Biochemist: The target is a NIPSNAP family protein from Micromonosporaceae: MITCVVHYVIDPAQIEAFERFAREWMRLVAKHGGVHHGYFLPAEGASDRAEALFSFESLAAYERYRTRFGNDPEFVAADQIREDSGCVLRYERTFMRPFLPST

The starting binder is a nanobody: QVQLVESGGGLVQPGGSLRLSCAASGFILGKFWMSWVRQAPGEGFEWVSSILPSGETVDGDSAKGRFTTSRDDAKNTLYLQMSNLQPEDTGVYYCATYDGRFSGDFGDSWGQGTQVTVSS

Here is the predicted structure of the unmutated complex.
Amino acid sequence: MITCVVHYVIDPAQIEAFERFAREWMRLVAKHGGVHHGYFLPAEGASDRAEALFSFESLAAYERYRTRFGNDPEFVAADQIREDSGCVLRYERTFMRPFLPST
Amino acid sequence: QVQLVESGGGLVQPGGSLRLSCAASGFILGKFWMSWVRQAPGEGFEWVSSILPSGETVDGDSAKGRFTTSRDDAKNTLYLQMSNLQPEDTGVYYCATYDGRFSGDFGDSWGQGTQVTVSS
């Protein structure tokens, strides 16, 4: 299993739009075979940092998801929230091996 | 200014071979996870193959046994060696990176693509 960690720099004035974007993105990751662990929004400290984590069975599964990402009109629509509002200023992806508690 | 420039595409007969190149500038290619992705006419994108900074490769179903991804760090260039090409391999081939620091938006950084056409 591999976890994609997305480190966002956001516009704090657009936090409501970022939340709408994140809600759609969580749904779409699940639609395409991923497990989304949630978005983590500013509480204390920097007001412009957010984190999102989602996992796939393998790097190969993530690669297939990414190409479906480019092919699904719902991803285009969800990304339009980001583009119209300017809520994401930049981002960076880091791929990590999950070491999660049992449920 | 990150740039990825694909080349080496062309017309080839079924069963033939091609070697695609992806020249990178503005960053050190070997430090990033790099991928080959293709798009057939009228179709969506399909992942072909990836190479990690370690040099480990990960192949999609279409690439297994036929395509080899490699990297020349001295030339800052990514390669896709394709063999036993079939008409279903026809499309535009792109190289891409996953490091969002270079994309400037929600998408990954890509080149312009190089056309591969496999026909009798």

Numbering each chain sequentially, how does the nanobody sit?

Structural biologist: Every structure and binding effect here is computed, not measured. The binder's W33, in CDR1, nestles against the target's L59, Y62, E63 and F95. Target E63, on a helix, takes hydrogen bonds from binder W33, S35, S50 and Y98. The binder's framework W47 covers A60, E63 and R64 of that helix. CDR3 reaches a target strand, where binder F106 meets Y91 and binder R101 pairs with E92, while binder D108 forms salt bridges with target R66 and R93.

Biochemist: With L52->I and D105->T, would the binder hold the target more firmly?

Structural biologist: No, it is predicted to hold about as firmly as before. L52, in CDR2, rests against target L59, and D105, in CDR3, only grazes target Y91. Isoleucine keeps the hydrophobic character, but the variant's placement is too uncertain to say which contacts survive. The starting design stays.

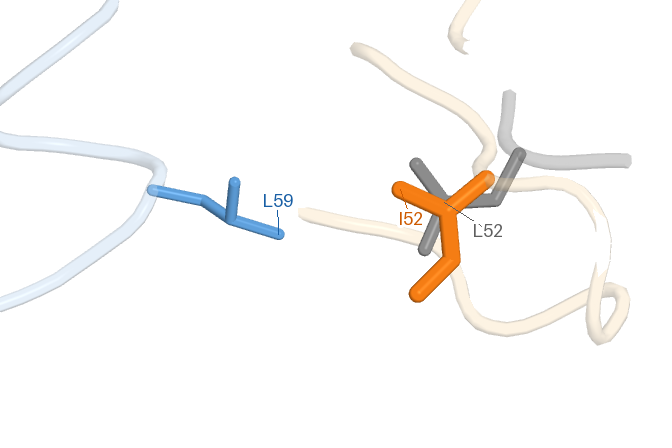
L52->I beside target L59, with the old side chain gray, the new one orange and the target's residues blue. The close-ups each come from a single predicted structure, whose polar contacts are dashed; only those that persist from model to model count as bonds in the text.

Biochemist: What's the verdict on S35->D with L52->K?

Structural biologist: Unfavorable: weaker predicted binding, with no reliable structure. Aspartate would put a negative charge where CDR1's serine bonds to the negative target E63, and lysine would bring charge against the oily target L59. Either could be responsible.

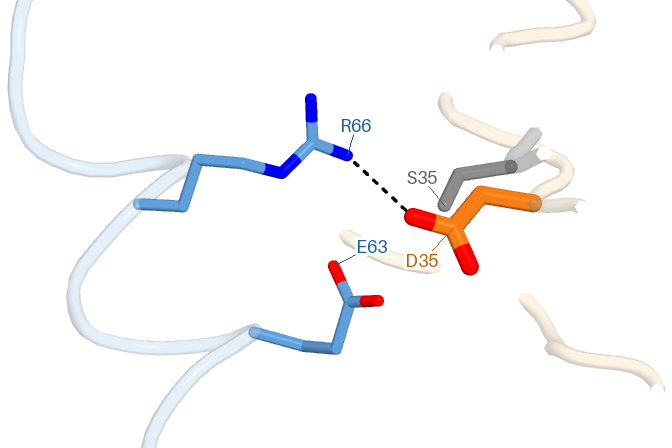
S35->D with target E63 and R66.

Biochemist: True or false: W33->Q would favor binding.

Structural biologist: False; it is predicted to disfavor binding. Tryptophan offers both a broad ring for target L59, Y62 and F95 and a hydrogen bond donor for E63. Glutamine can donate but presumably cannot cover that surface, though its position is unresolved.

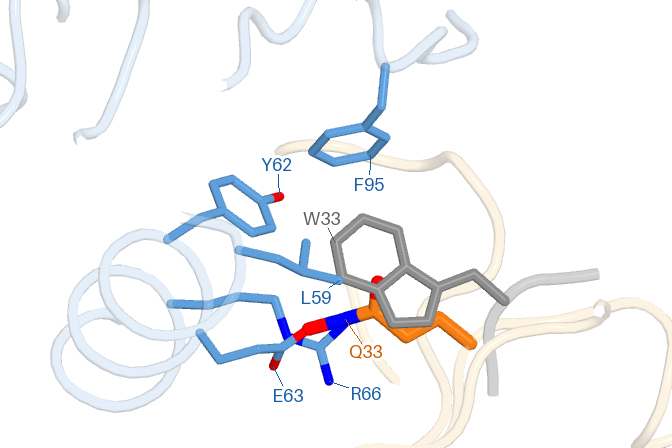
W33->Q among target L59, Y62, E63, R66 and F95.

Biochemist: Would a variant with S103->M and G107->Y beat the running best?

Structural biologist: Most likely, yes; it is predicted to bind better and becomes the running best. In CDR3, S103 has no lasting contact and G107 just brushes target Y91. Now M103 lies against target R82 and Y91, with a backbone hydrogen bond to Y91, while Y107 bonds to target E63 and leans on R66.

The pose also shifts. Binder Y98 leaves E63 and gains contact with target R93, binder F106 leaves Y91, binder F102's backbone bonds to Y91, and binder D105 bonds to target Y65. With so much moving, neither mutation can take sole credit.

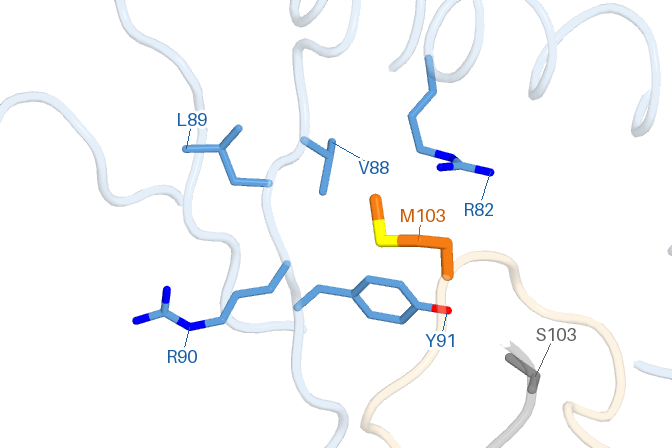
S103->M near target R82, V88, L89, R90 and Y91, with the old binder laid onto the new pose.

Biochemist: Would Y98->F tighten the hold?

Structural biologist: No, the computed hold is about the same, so tyrosine stays. Removing the hydroxyl costs the hydrogen bond to target R93, but the ring still rests there, and binder V58 gains contact with target L59. That hydroxyl seems to add little.

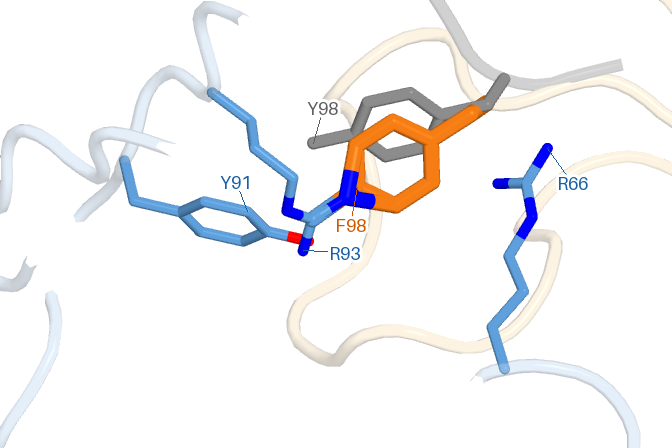
Y98->F with target R66, Y91 and R93.

Biochemist: What's the verdict on W33->N with V58->Y?

Structural biologist: Unfavorable: binding is predicted to weaken, and no dependable pose emerges. Asparagine, like glutamine, lacks the ring that spans target L59, Y62 and F95. Tyrosine might also crowd target A60, which CDR2's small V58 touches, but the effects can't be separated.

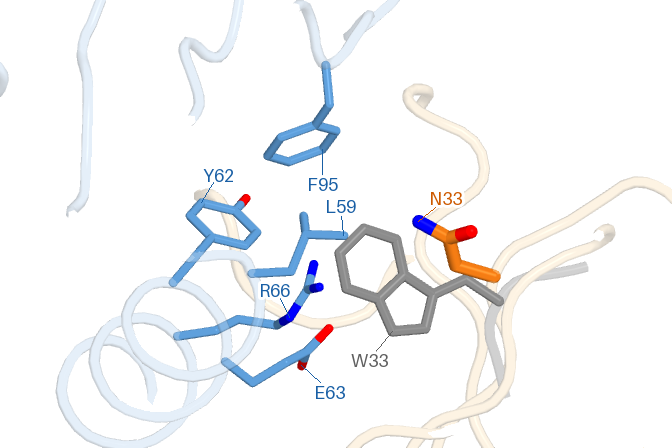
W33->N among target L59, Y62, E63, R66 and F95.

Biochemist: True or false: W33->F would favor binding.

Structural biologist: False; the prediction is weaker binding, again without a trustworthy structure. Phenylalanine is aromatic, but smaller and unable to donate a hydrogen bond to target E63. Taken with the amides, this suggests the site wants tryptophan's breadth and its donor together.

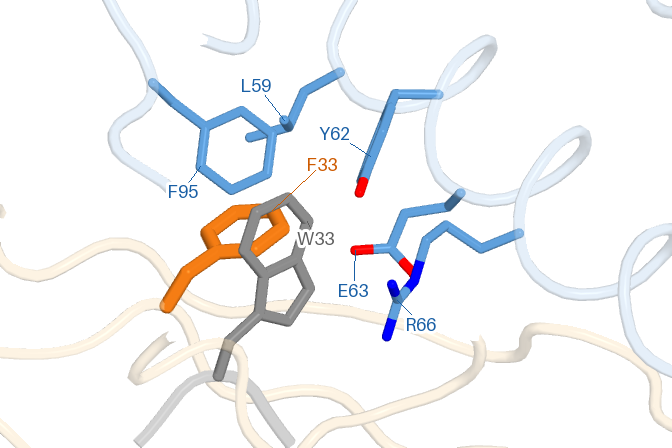
W33->F among target L59, Y62, E63, R66 and F95.

Biochemist: Would M103->G beat the running best?

Structural biologist: Probably not; they come out even in the prediction, and methionine stays. Glycine gives up the side-chain contact with target R82 and Y91 but keeps the backbone bond to Y91. Binder F102 loses its bond to Y91 and binder D105 leaves target F69, while binder V58 reaches target L59. The methionine side chain looks dispensable.

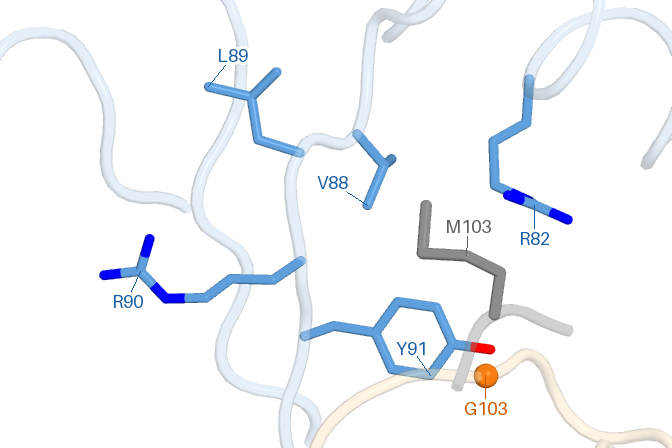
M103->G near target R82, V88, L89, R90 and Y91.

Biochemist: With F102->Y, would the binder grip more firmly?

Structural biologist: No, the modelled grip is about unchanged. F102 engages target Y91 only through its backbone. The tyrosine finds no consistent partner, and binder M103 also loses its backbone bond to Y91. The contacts don't explain why those losses cost so little. F102 stays.

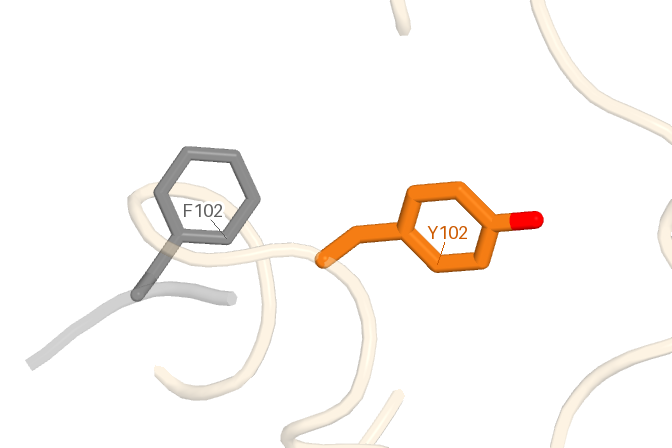
F102->Y with the old binder laid onto the new pose and no target residue close enough to draw.

Biochemist: And the verdict on F102->W?

Structural biologist: Indifferent: no real predicted change, so it isn't kept. In place of the backbone bond, the larger ring settles against target R90 and Y91, and binder V58 touches target L59. But binder M103 comes away from target R82 and Y91, so this may simply trade one contact for another.

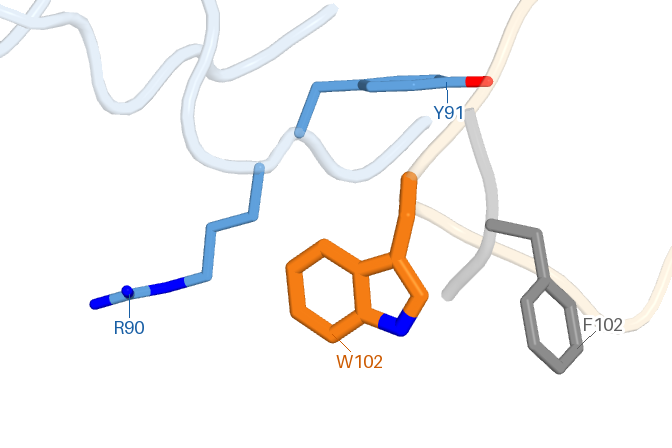
F102->W beside target R90 and Y91.

Biochemist: True or false: S35->H would favor binding.

Structural biologist: False; it is expected to disfavor binding. Serine's small hydroxyl bonds to target E63, a residue closely surrounded by binder side chains. Histidine can hydrogen-bond too, but may be too bulky there. Without a credible pose, that remains an inference.

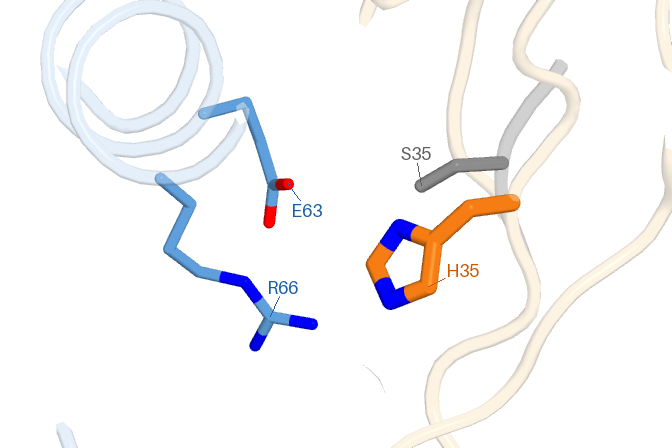
S35->H with target E63 and R66.

Biochemist: Would G100->R with Y107->K beat the running best?

Structural biologist: Probably not; it is predicted to fall short, and its placement is uncertain. G100 only skims target Y91 and E92, whereas Y107 bonds to E63 and lies against R66. The variant removes that ring and adds positive charge near a surface already carrying target R66 and R93. Either change might hurt.

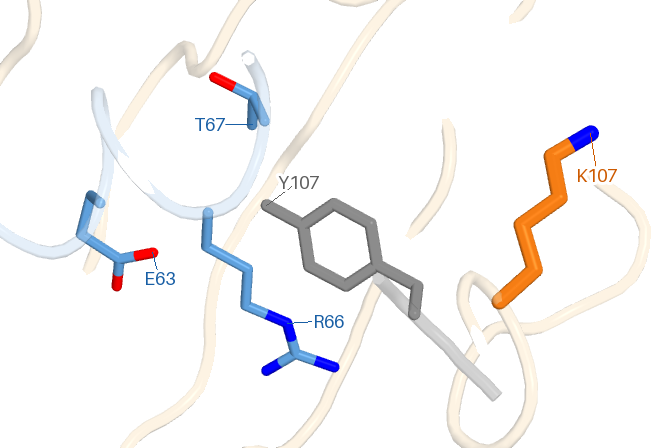
Y107->K with target E63, R66 and T67.

Biochemist: Would Y107->L give a firmer hold?

Structural biologist: No, a looser one is predicted, with no settled pose. Leucine has neither a hydroxyl for target E63 nor a flat face for R66. Since this mutation comes alone, it suggests tyrosine contributes more than hydrophobic bulk.

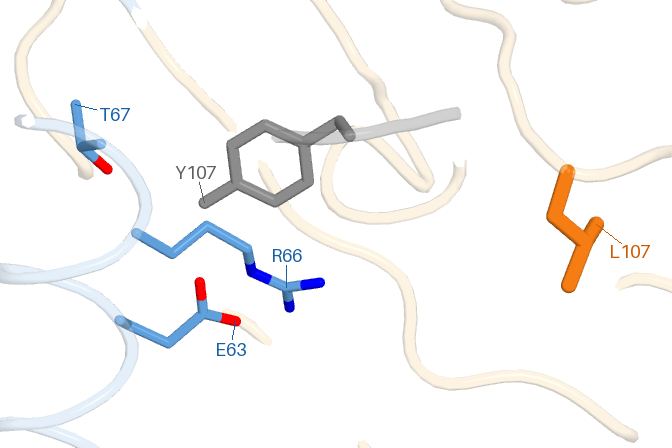
Y107->L near target E63, R66 and T67, with the variant laid onto the earlier design's pose.

Biochemist: What's the verdict on F102->Y, D105->S and F106->L together?

Structural biologist: Unfavorable: weaker computed binding, and the new contacts can't be read reliably. In the running best, D105 hydrogen-bonds to target W25 and Y65, touches F69 and forms a salt bridge with R93, while F106 covers target T67 and G70. Serine drops the charge and leucine the ring. F102->Y alone is neutral, so suspicion falls on the other mutations, without singling out either.

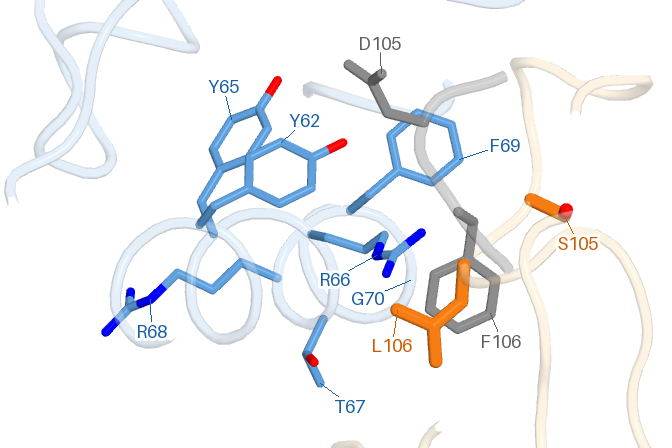
D105->S and F106->L near target Y62, Y65, R66, T67, R68, F69 and G70, with the variant laid onto the earlier design's pose.

Biochemist: True or false: G100->Y, F102->S and M103->P together would favor binding.

Structural biologist: True, according to the prediction, and all are carried forward. Where glycine hardly touches the target, Y100 lies against target R93 and F95 and makes a backbone-to-backbone hydrogen bond with R93, much as neighboring strands do. Position 102's backbone bond moves from target Y91 to R93. P103 keeps the contact with target R82 but loses methionine's hold on Y91. Binder Y98 also gains target Y62, and binder V58 gains L59.

The loop may fit the strand better, perhaps stiffened by proline, but no mutation is isolated here.

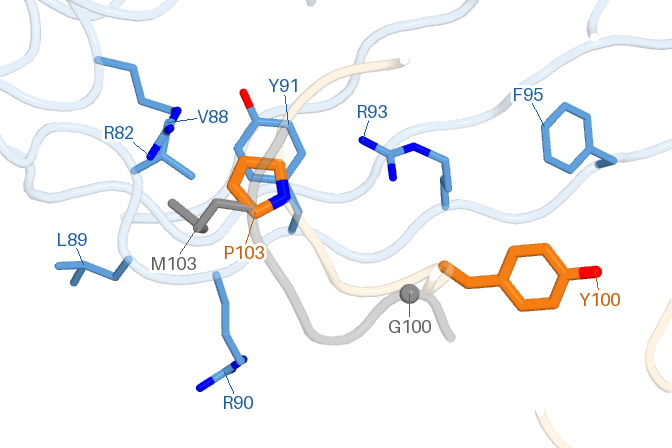
M103->P and G100->Y along target R82, V88, L89, R90, Y91, R93 and F95.

Biochemist: Would Y98->S beat the running best?

Structural biologist: Most likely, yes; predicted binding improves, and serine is adopted. Y98 bonds to target Y62 and R93 and presses against both, plus R66 and F95. Serine just hydrogen-bonds to R66, so lost contacts alone don't explain the gain. Perhaps a ring is crowded here now that binder Y100 is present. Phenylalanine, neutral earlier, leaves that bulk in place.

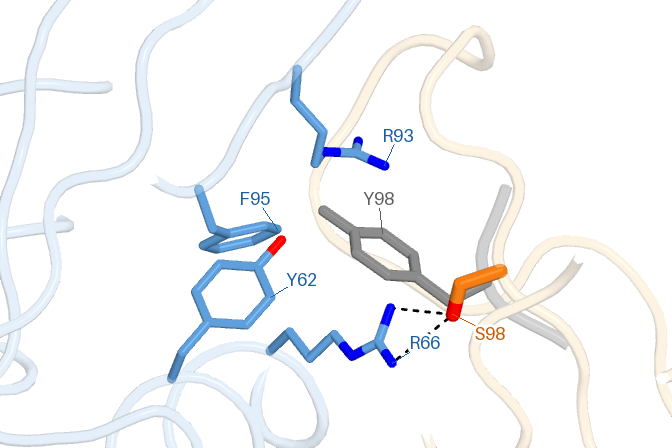
Y98->S among target Y62, R66, R93 and F95.

Biochemist: With G104->D, F106->D and Y107->F, would the binder hold more firmly?

Structural biologist: No, far less firmly in the prediction, and with no convincing pose. G104's backbone bonds to target R93, and aspartate may restrict that part of the loop. F106 rests on target F69 and G70, a poor setting for a charge. Phenylalanine at 107 cannot bond to target E63. Any or all could contribute, so the S98 design stays.

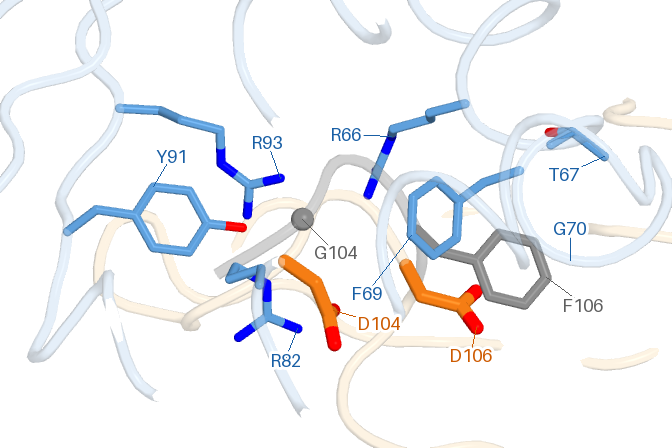
G104->D and F106->D near target R66, T67, F69, G70, R82, Y91 and R93.

Biochemist: What's the verdict on S98->Q?

Structural biologist: Favorable: stronger predicted binding, and glutamine is kept. Serine bonds only to target R66, while the longer glutamine reaches both R66 and R93, although binder Y100's side chain comes off R93. A flexible, uncharged polar group plausibly links these arginines without a ring's bulk.

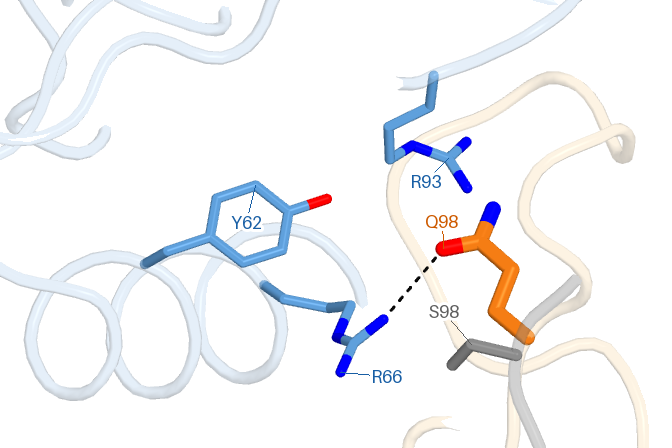
S98->Q with target Y62, R66 and R93.

Biochemist: Which design is best overall?

Structural biologist: That one, predicted to bind far better than the start, with a confidently modelled interface. It carries Y98->Q, G100->Y, F102->S, S103->P and G107->Y, all in CDR3: QVQLVESGGGLVQPGGSLRLSCAASGFILGKFWMSWVRQAPGEGFEWVSSILPSGETVDGDSAKGRFTTSRDDAKNTLYLQMSNLQPEDTGVYYCATQDYRSPGDFYDSWGQGTQVTVSS

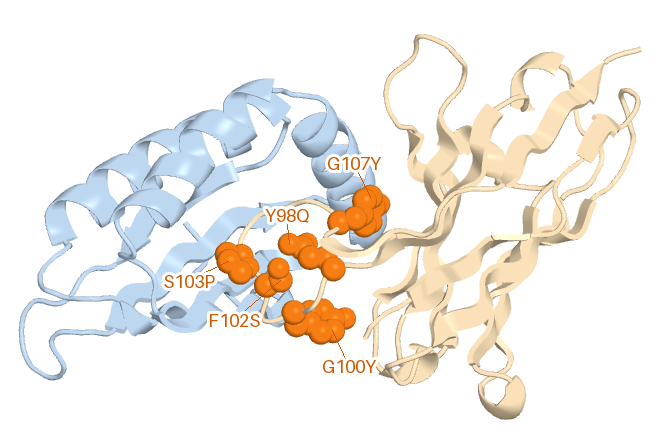
The final complex, target pale blue and binder pale orange, with side chains that differ from the start as orange spheres.

Biochemist: So what does this target want from a binder?

Structural biologist: On the helix, the predictions favor hydrogen bond donors around target E63: tryptophan at binder 33, which also covers target L59, Y62 and F95, a small serine at 35, and tyrosine at 107, whose ring meets target R66. Binder W47 and S50 support this patch, though neither is varied.

Toward the strand, they favor glutamine at binder 98, between target R66 and R93, and a CDR3 whose backbone bonds to R93 through D99, Y100, S102 and G104. Y100 adds a ring against target F95. Binder D105, among target W25, Y62 and Y65, and F106, over target R66 and G70, look worth keeping, though that evidence comes from combined mutations. Binder positions 102 and 103 are tolerant.

The predictions argue against shrinking W33, enlarging S35 or replacing Y107 with leucine. Less certainly, they warn against new charges at binder 35, 52, 100, 104, 106 and 107.